Changing a minibinder against SH3 domain-binding glutamic acid-rich-like protein

The target was SH3 domain-binding glutamic acid-rich-like protein: EMPVKVFFTSVSGSTQIKKNQERVFSILNAKKIPFQPVDISQSSDDKDLMRQGAGDPTALPPQIFNGDVYCGDISAFDNAIEMEQLEDFLKL

The starting design was a 92-residue minibinder: SNSDDENDELYAKMDIDQLRVNVFVVRQYLRWGFGKSPDRLVVILRKLIKAAEDKIEEYEESDGEDSEEKIEELEDIKEKLEALLEEAKALQ

Here is the predicted structure of the unmutated complex.
């Protein structure tokens, strides 16, 4: 009902974060799953929302949600891909 | 409200990687909507194009070893942003 959201950062010195975000975007696009990218670098409120929803005050992007409901981080996403349960992970 | 002023400073400081990811981000918003109006996307796209132009100017003035390659990348990014701007304007 609500869109899949991917909280990400456009401002990061971490190559790993950049690669993780690109992988999430690429896979969701390839599977034609609509998602709203939310850039936490342009809003501290969105950064706080990401961390509060993940239940982790140090959470790093990417973080995946369905509307306001937390789905998981990059490790959970990769596991869902491996288990062929991506739609269940995204709560679709 | 306050996020618009913060975003202006962030756009001015964007590097090539940040501009490139924003091509993808705006394309997602144009494709799926997510509550961002075409009027808002036109504003964002004009700021991104200005940022790309400013970065090209910086490289032209510095004449560094990699400047011509970076200018080519930025011209490609700018071309994509201009195409997205035309798409957004058509939706107004």
């Amino acid at each position: 009902e609500m869109p899949v959201k991917v909280f990400f950062t456009s401002v990061s010195g971490s190559t790993q974060i950049k690669k993780n975000q690109e992988r999430v975007f690429s896979i969701l696009n390839a599977k034609k799953i609509p998602f709203q990218p939310v850039d936490i670098s342009q809003s501290s409120d969105d950064k706080d929302l990401m961390r509060q929803g993940a239940g982790d005050p140090t959470a790093l992007p990417p973080q995946i949600f369905n509307g306001d409901v937390y789905c998981g981080d990059i490790s959970a996403f990769d596991n869902a891909i491996e288990m062929e349960q991506l739609e269940d992970f995204l709560k679709l | 409200s306050n996020s618009d002023d913060e975003n202006d400073e962030l756009y001015a400081k964007m590097d090539i990687d940040q501009l490139r990811v924003n091509v993808f981000v705006v394309r997602q918003y144009l494709r799926w909507g997510f509550g961002k109006s075409p009027d808002r996307l036109v504003v964002i796209l004009r700021k991104l194009i200005k940022a790309a132009e400013d970065k090209i100017e910086e490289y032209e003035e510095s004449d560094g070893e990699d400047s011509e390659e970076k200018i080519e990348e930025l011209e490609d990014i700018k071309e994509k942003l201009e195409a997205l701007l035309e798409e957004a304007k058509a939706l107004q």

Nothing was measured in a lab, so every structure and outcome here is a computed prediction.

The first variant made one change, V25M, in the binder's second helix, where V25 rested against the target's F8 and P37. Predicted affinity for this variant went down. It could not be placed reliably on the target, and the starting design remained the current lead. A compact valine may fit a space that the longer methionine overfills.

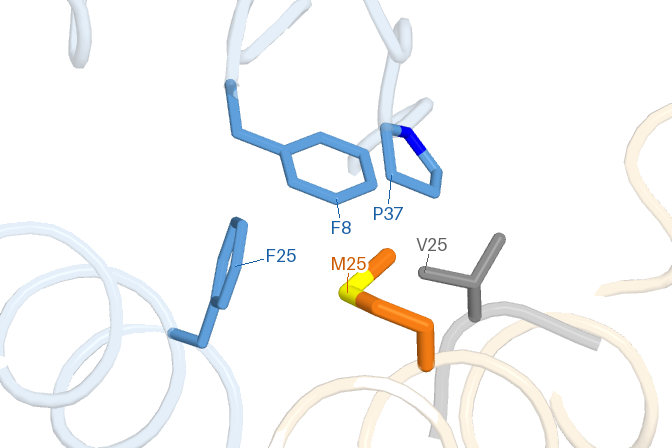
V25M near target F8, F25 and P37, with the old side chain in gray, the new one in orange and target residues in blue. In every panel, a dashed line is a polar contact in that particular model; the text goes by what most predictions agree on, which may be fewer bonds.

Next came S3H, L10H, Y29F and F34T. The binder's S3 grazed target Q42 from a loop, and L10 leaned on it from the first helix. Binder Y29, in the second helix, hydrogen-bonded to target Q36 and the backbone of P37, while the binder's loop residue F34 lay against target P3, F35 and Q36. With these changes, modelled affinity fell. No dependable complex emerged. Losing the tyrosine hydroxyl or the hydrophobic packing could have mattered, but the effects could not be separated.

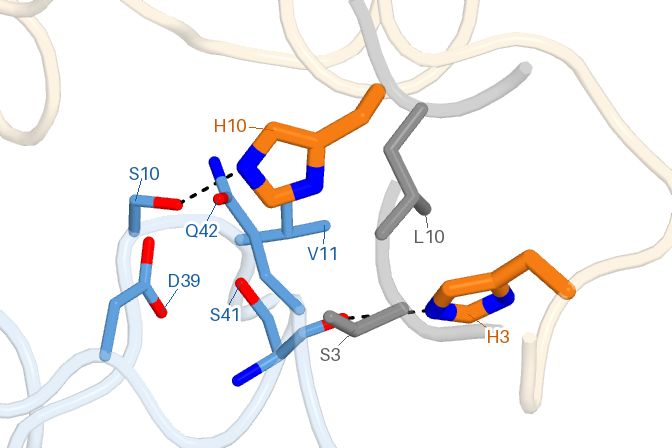
L10H and S3H near target S10, V11 and Q42.

D17M and V21I both lay in the second helix, where D17 only brushed target K18 and V21 touched target F8. The prediction placed this pair above the current lead, and both changes were carried forward. M17 lay along target K18 and K19, and I21 reached target Q21, E22 and F25 as well as F8. Binder R20 also gained a salt bridge to target E22, and binder F24 a contact with target S26. The larger hydrophobic side chains probably covered more of the target's helix, where even lysines offer a nonpolar stretch to pack against.

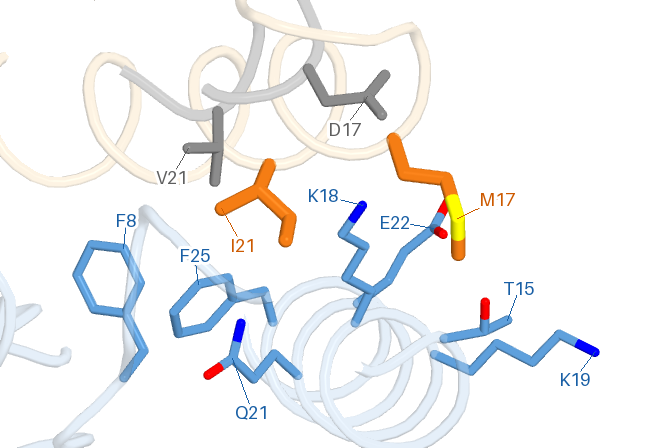
V21I and D17M near target F8, K18, K19, Q21, E22 and F25.

Another variant combined Q18S, I21K, R27L and W32S along the same helix. Q18 hydrogen-bonded to the backbone of target S10, I21 sat among target F8, Q21, E22 and F25, R27 skimmed target N29, and W32 rested on target P34. Predicted affinity dropped sharply, and the binder had no clear position on the target. Burying a charged lysine beside two phenylalanines is a plausible cause, though the other changes may have contributed.

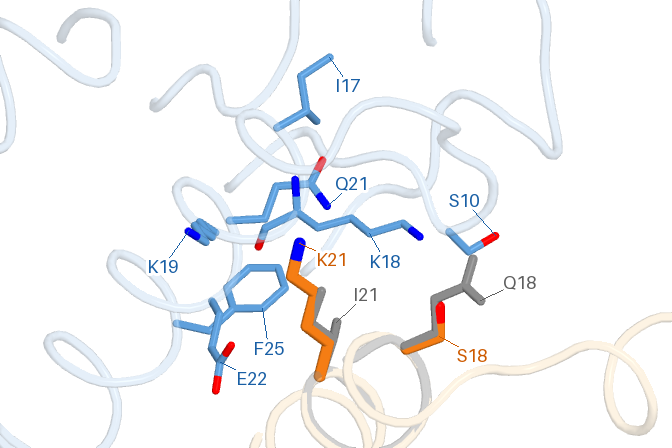
I21K and Q18S laid onto the earlier design's pose, near target S10, K18, E22 and F25.

Q28F and F34I changed two residues facing the same stretch of target. From the second helix, Q28 hydrogen-bonded to the backbone of target F35 and pressed against F35 and P37, while binder F34 touched target P3, F35 and Q36. With this pair, expected affinity fell steeply. The modelled complex was too uncertain to show new contacts. Phenylalanine cannot make glutamine's hydrogen bond and isoleucine lacks a flat ring, so either change could have been costly.

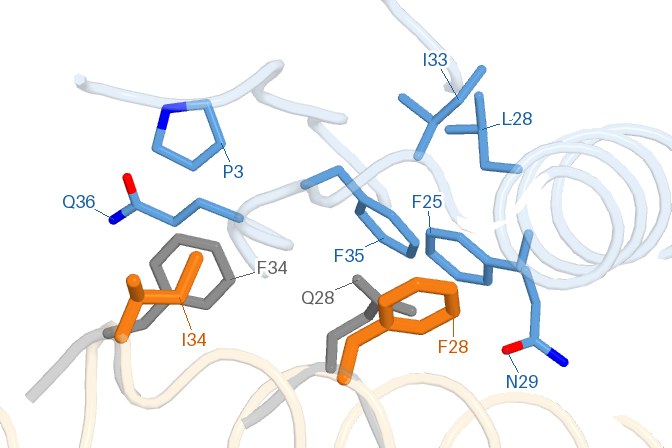
Q28F and F34I near target P3, N29, F35 and Q36.

R20W and V25D replaced the arginine paired with target E22 and the valine now nestled among target F8, F25 and P37. The prediction put this variant far below the current lead and gave it no reliable placement. It removed the positive half of a salt bridge and aimed a negative charge at a hydrophobic patch, both likely penalties.

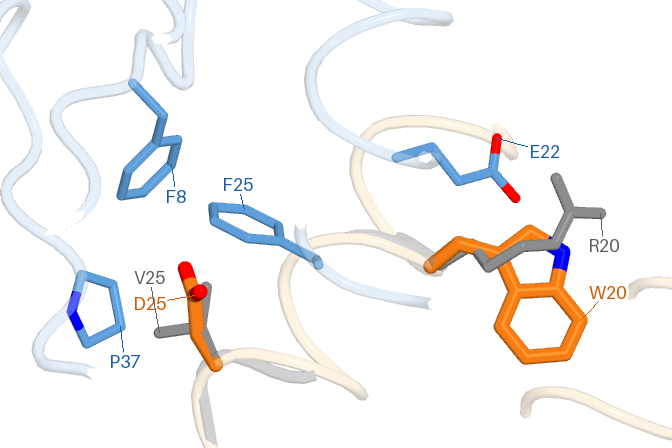
R20W and V25D laid onto the earlier design's pose, near target F8, E22, F25 and P37.

F34L changed only the binder's loop residue that lay against target P3, F35 and Q36. Predicted affinity went down, and the arrangement of the two proteins became uncertain. Since leucine is also hydrophobic, this suggests that the site depends on the size or flat shape of an aromatic ring.

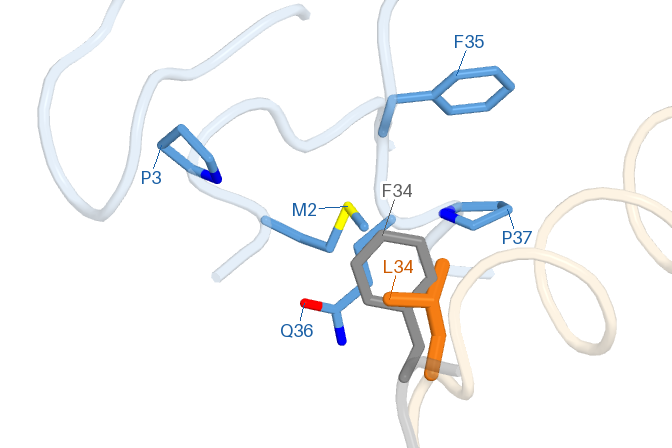
F34L near target P3, F35, Q36 and P37.

I21F and F24M came next. I21 contacted target F8, Q21, E22 and F25, and one helical turn away, binder F24 covered target F25, S26 and N29. With these changes, computed affinity stayed about where it was, and neither was kept. F21 had the same partners as the isoleucine, M24 held target F25 and S26 but not N29, and binder V25 lost touch with target P37. Both positions seemed to tolerate other hydrophobic shapes, although a gain at one could have masked a loss at the other.

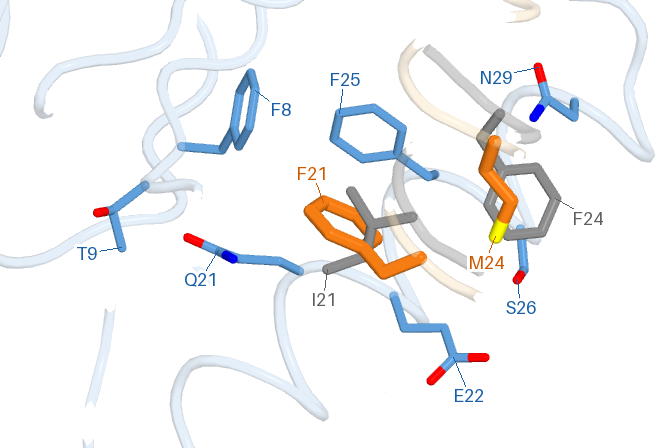
I21F and F24M near target F8, Q21, E22, F25, S26 and N29.

Q18D put an acid in place of the glutamine that hydrogen-bonded to the backbone of target S10. The prediction ranked it above the current lead, and the change was kept. D18 traded the backbone bond for a salt bridge with target K18. As this was the only change, pairing a negative charge with that lysine is the likely source of the gain.

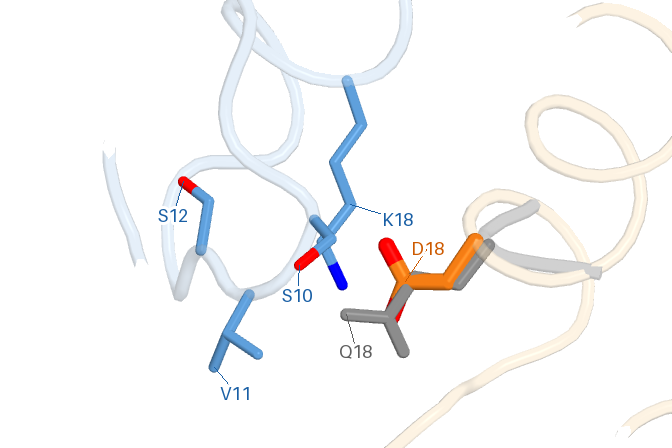
Q18D near target S10, V11, S12 and K18.

L10Y and D18Q altered the first-helix leucine, now resting on target V11, and the aspartate paired with target K18. Predicted affinity for the variant decreased. Y10 hydrogen-bonded to target S10 and lay against S10 and V11, while binder Q18 regained its bond to the backbone of target S10 and touched K18. These contacts apparently did not make up for the lost salt bridge, though the tyrosine's own effect was not isolated.

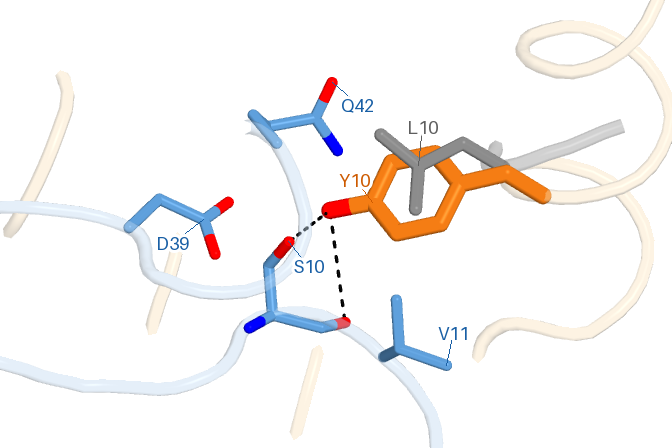
L10Y near target S10, V11, D39 and Q42.

Y29S shortened a second-helix residue whose ring lay against target P37. With Y29S, the binder's modelled affinity fell. The serine made no lasting contact with the target, binder V25 lost target F25, and binder F34 lost target P37. Aromatic rings pack well on proline, and this one may also have helped keep its neighbours seated.

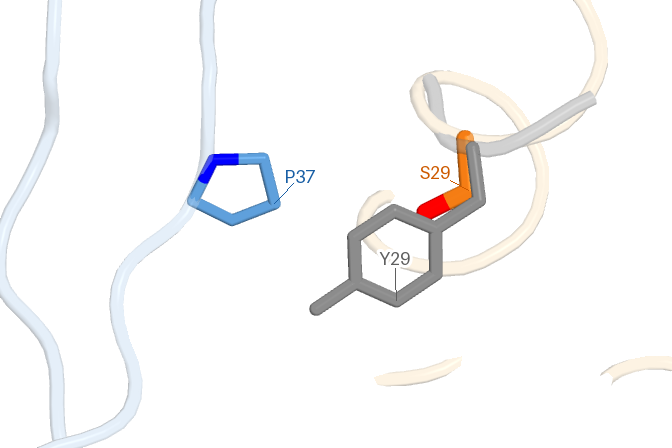
Y29S beside target P37.

D15P and F34V were both in binder loops. D15 formed a salt bridge with target K18, and F34 lay across target F35, Q36 and P37. The pair was predicted to sit far below the current lead, with no trustworthy bound structure. Giving up a charge pair in one region and an aromatic ring in another probably weakened both, and proline may also have altered its loop's shape.

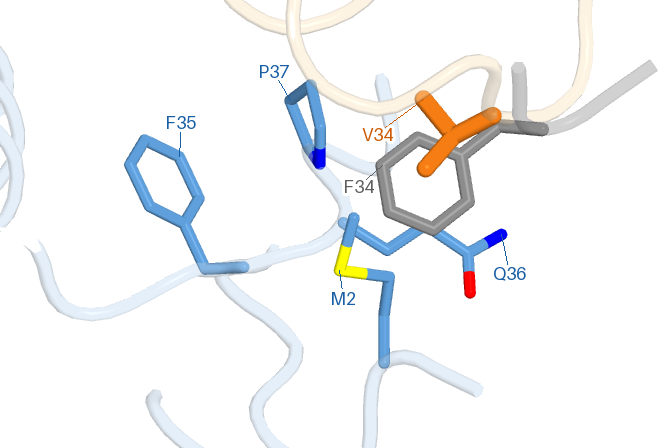
F34V near target M2, F35, Q36 and P37.

R20V, I21E, F24S and R27P ran along the second helix. R20 paired with target E22, I21 touched target Q21, E22 and F25, F24 covered target F25, S26 and N29, and R27 just reached target N29. Predicted affinity went down by a large margin, and no settled complex was found. The possible causes include a lost salt bridge, an acid placed beside target E22, less hydrophobic surface and a proline within a helix.

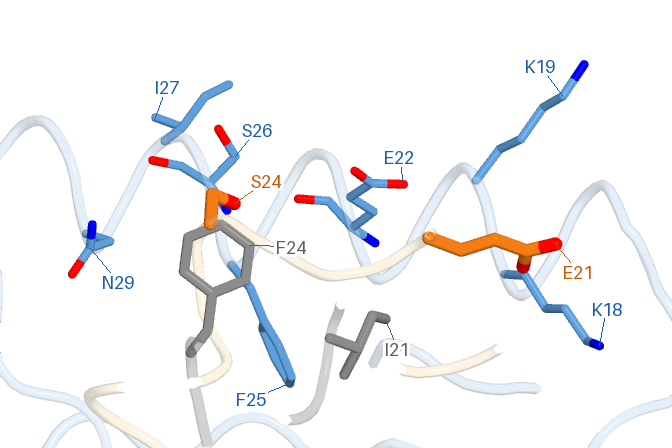
I21E and F24S laid onto the earlier design's pose, near target E22, F25, S26 and N29.

L10Q and D18Y replaced the leucine on target V11 and the aspartate bridging to target K18. With this pair, expected affinity declined. Q10 kept the contact with target V11 and hydrogen-bonded to target S10 and Q42, while Y18 leaned on target S10 and K18. Once again, added hydrogen bonds at binder position 10 did not seem to offset the loss of charge at position 18.

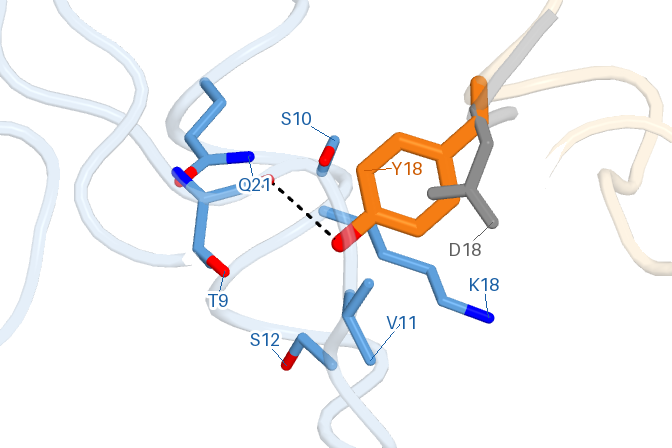
D18Y near target S10, V11, K18 and Q21.

D18Y then appeared with I21K, changing the acid paired with target K18 and the isoleucine against target Q21, E22 and F25. The prediction left this variant far below the current lead and could not position it with confidence. The drop was larger than when D18Y came with L10Q, which points to the lysine as an added burden without proving it.

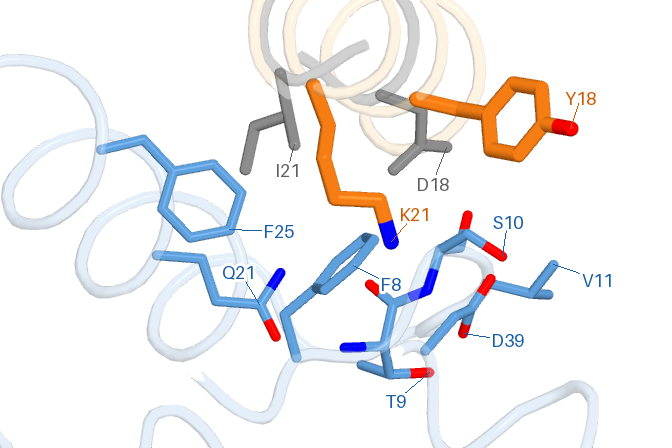
I21K and D18Y laid onto the earlier design's pose, near target F8, S10, Q21 and F25.

A related variant carried L10K, D18Y, I21K and V25A. L10 touched target V11, D18 paired with target K18, I21 met target Q21, E22 and F25, and V25 sat among target F8, F25 and P37. Predicted affinity dropped heavily, again with no reliable complex. Besides repeating the previous pair, the variant probably left the hydrophobic patch underfilled with alanine, though that effect could not be singled out.

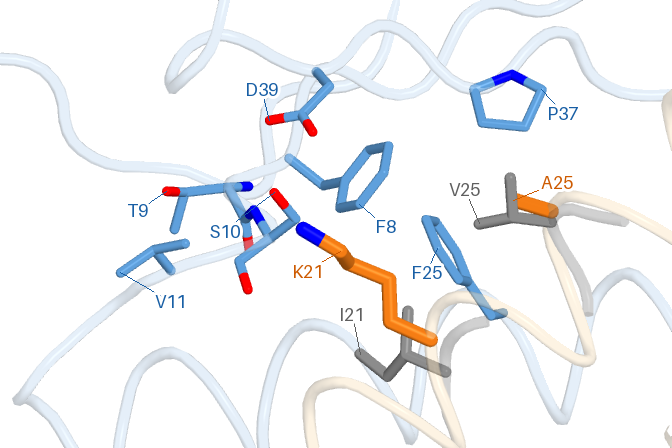
I21K and V25A laid onto the earlier design's pose, near target F8, F25 and P37.

F24M and F34Y changed two binder phenylalanines, the first on target F25, S26 and N29 and the second on target F35, Q36 and P37. With these changes, modelled affinity rose, and the variant became the current lead. Y34 preserved the ring's contacts and added a hydrogen bond to the backbone of target F35. M24 lay against target E22 and F25, and binder I21 exchanged target Q21 for K18. The new hydrogen bond is an attractive explanation, but neither change was tested alone.

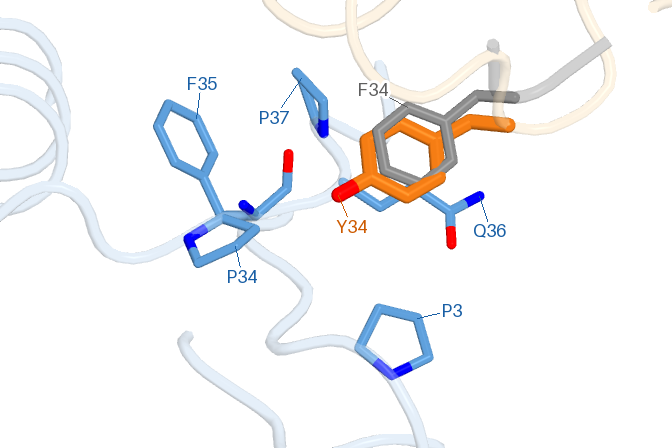
F34Y near target P34, F35, Q36 and P37.

D5E, I21N, N22M and W32Y came together. In the first helix, D5 had no stable target contact. In the second, I21 touched target F8, K18, E22 and F25, N22 grazed target S10, and W32 rested on target P34. The prediction placed the variant above the current lead, and all four changes were kept. N21 hydrogen-bonded to the backbone of target K18 while staying against E22 and F25, and M22 reached target F8. Y32 remained on target P34, E5 made no stable contact, and binder M24 lost target E22. Methionine may have taken over the packing on target F8 as asparagine added a polar bond without a charge, but the credit belongs to the group.

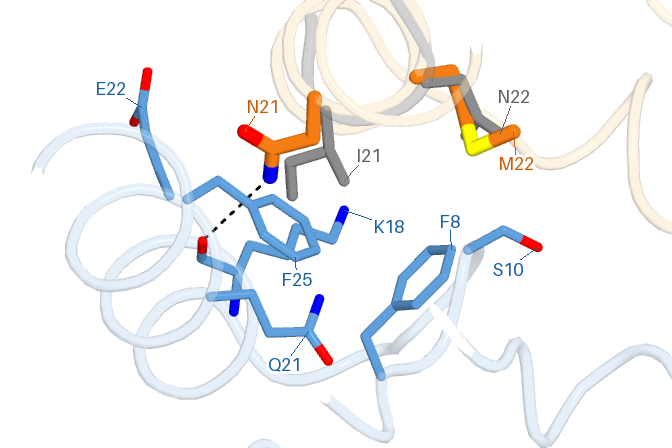
I21N and N22M near target F8, S10, K18, E22 and F25.

That variant was the best overall, with predicted binding far better than the starting design's. It differed from the start by D5E, D17M, Q18D, V21N, N22M, F24M, W32Y and F34Y.

Its sequence was: SNSDEENDELYAKMDIMDLRNMVMVVRQYLRYGYGKSPDRLVVILRKLIKAAEDKIEEYEESDGEDSEEKIEELEDIKEKLEALLEEAKALQ

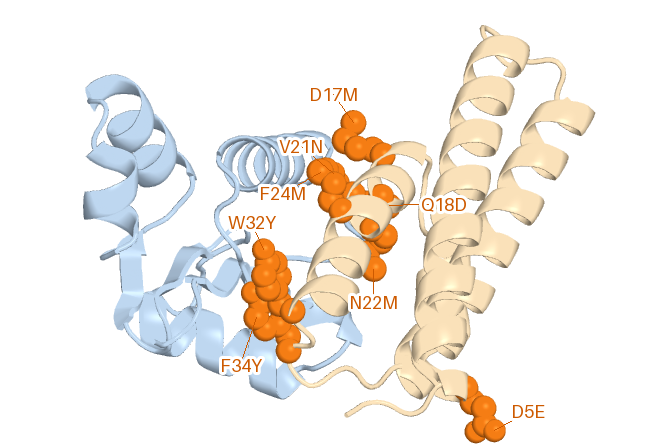
The whole final complex, with the target in pale blue, the binder in pale orange and side chains that differ from the start as orange spheres.

For this target, the predictions favored an interface carried by the binder's second helix and the loops on either side. Along the target's helix, they favored complementary charges: acids at binder positions 15 and 18 for target K18, and arginine at 20 for target E22. The evidence was clearest for aspartate at 18, which was tested alone. Nearby, methionine at binder position 17 covered target K18 and K19.

Over target F8, F25 and P37, the predictions favored uncharged, mostly hydrophobic side chains, with a compact valine at binder position 25, methionine at 22, and methionine or phenylalanine at 24. Position 21 accommodated isoleucine, phenylalanine or, alongside M22, asparagine. Along target P34 to P37, they favored aromatic rings at binder positions 29, 32 and 34, all tyrosines in the best design, with binder Q28, Y29 and Y34 hydrogen-bonding to the target's backbone.

The predictions argued most directly against methionine at binder position 25, serine at 29 and a non-aromatic residue at 34. On the weaker evidence of combined changes, they also disfavored a charge at 21 or 25, proline in the second helix, and giving up the salt bridges to target K18 and E22.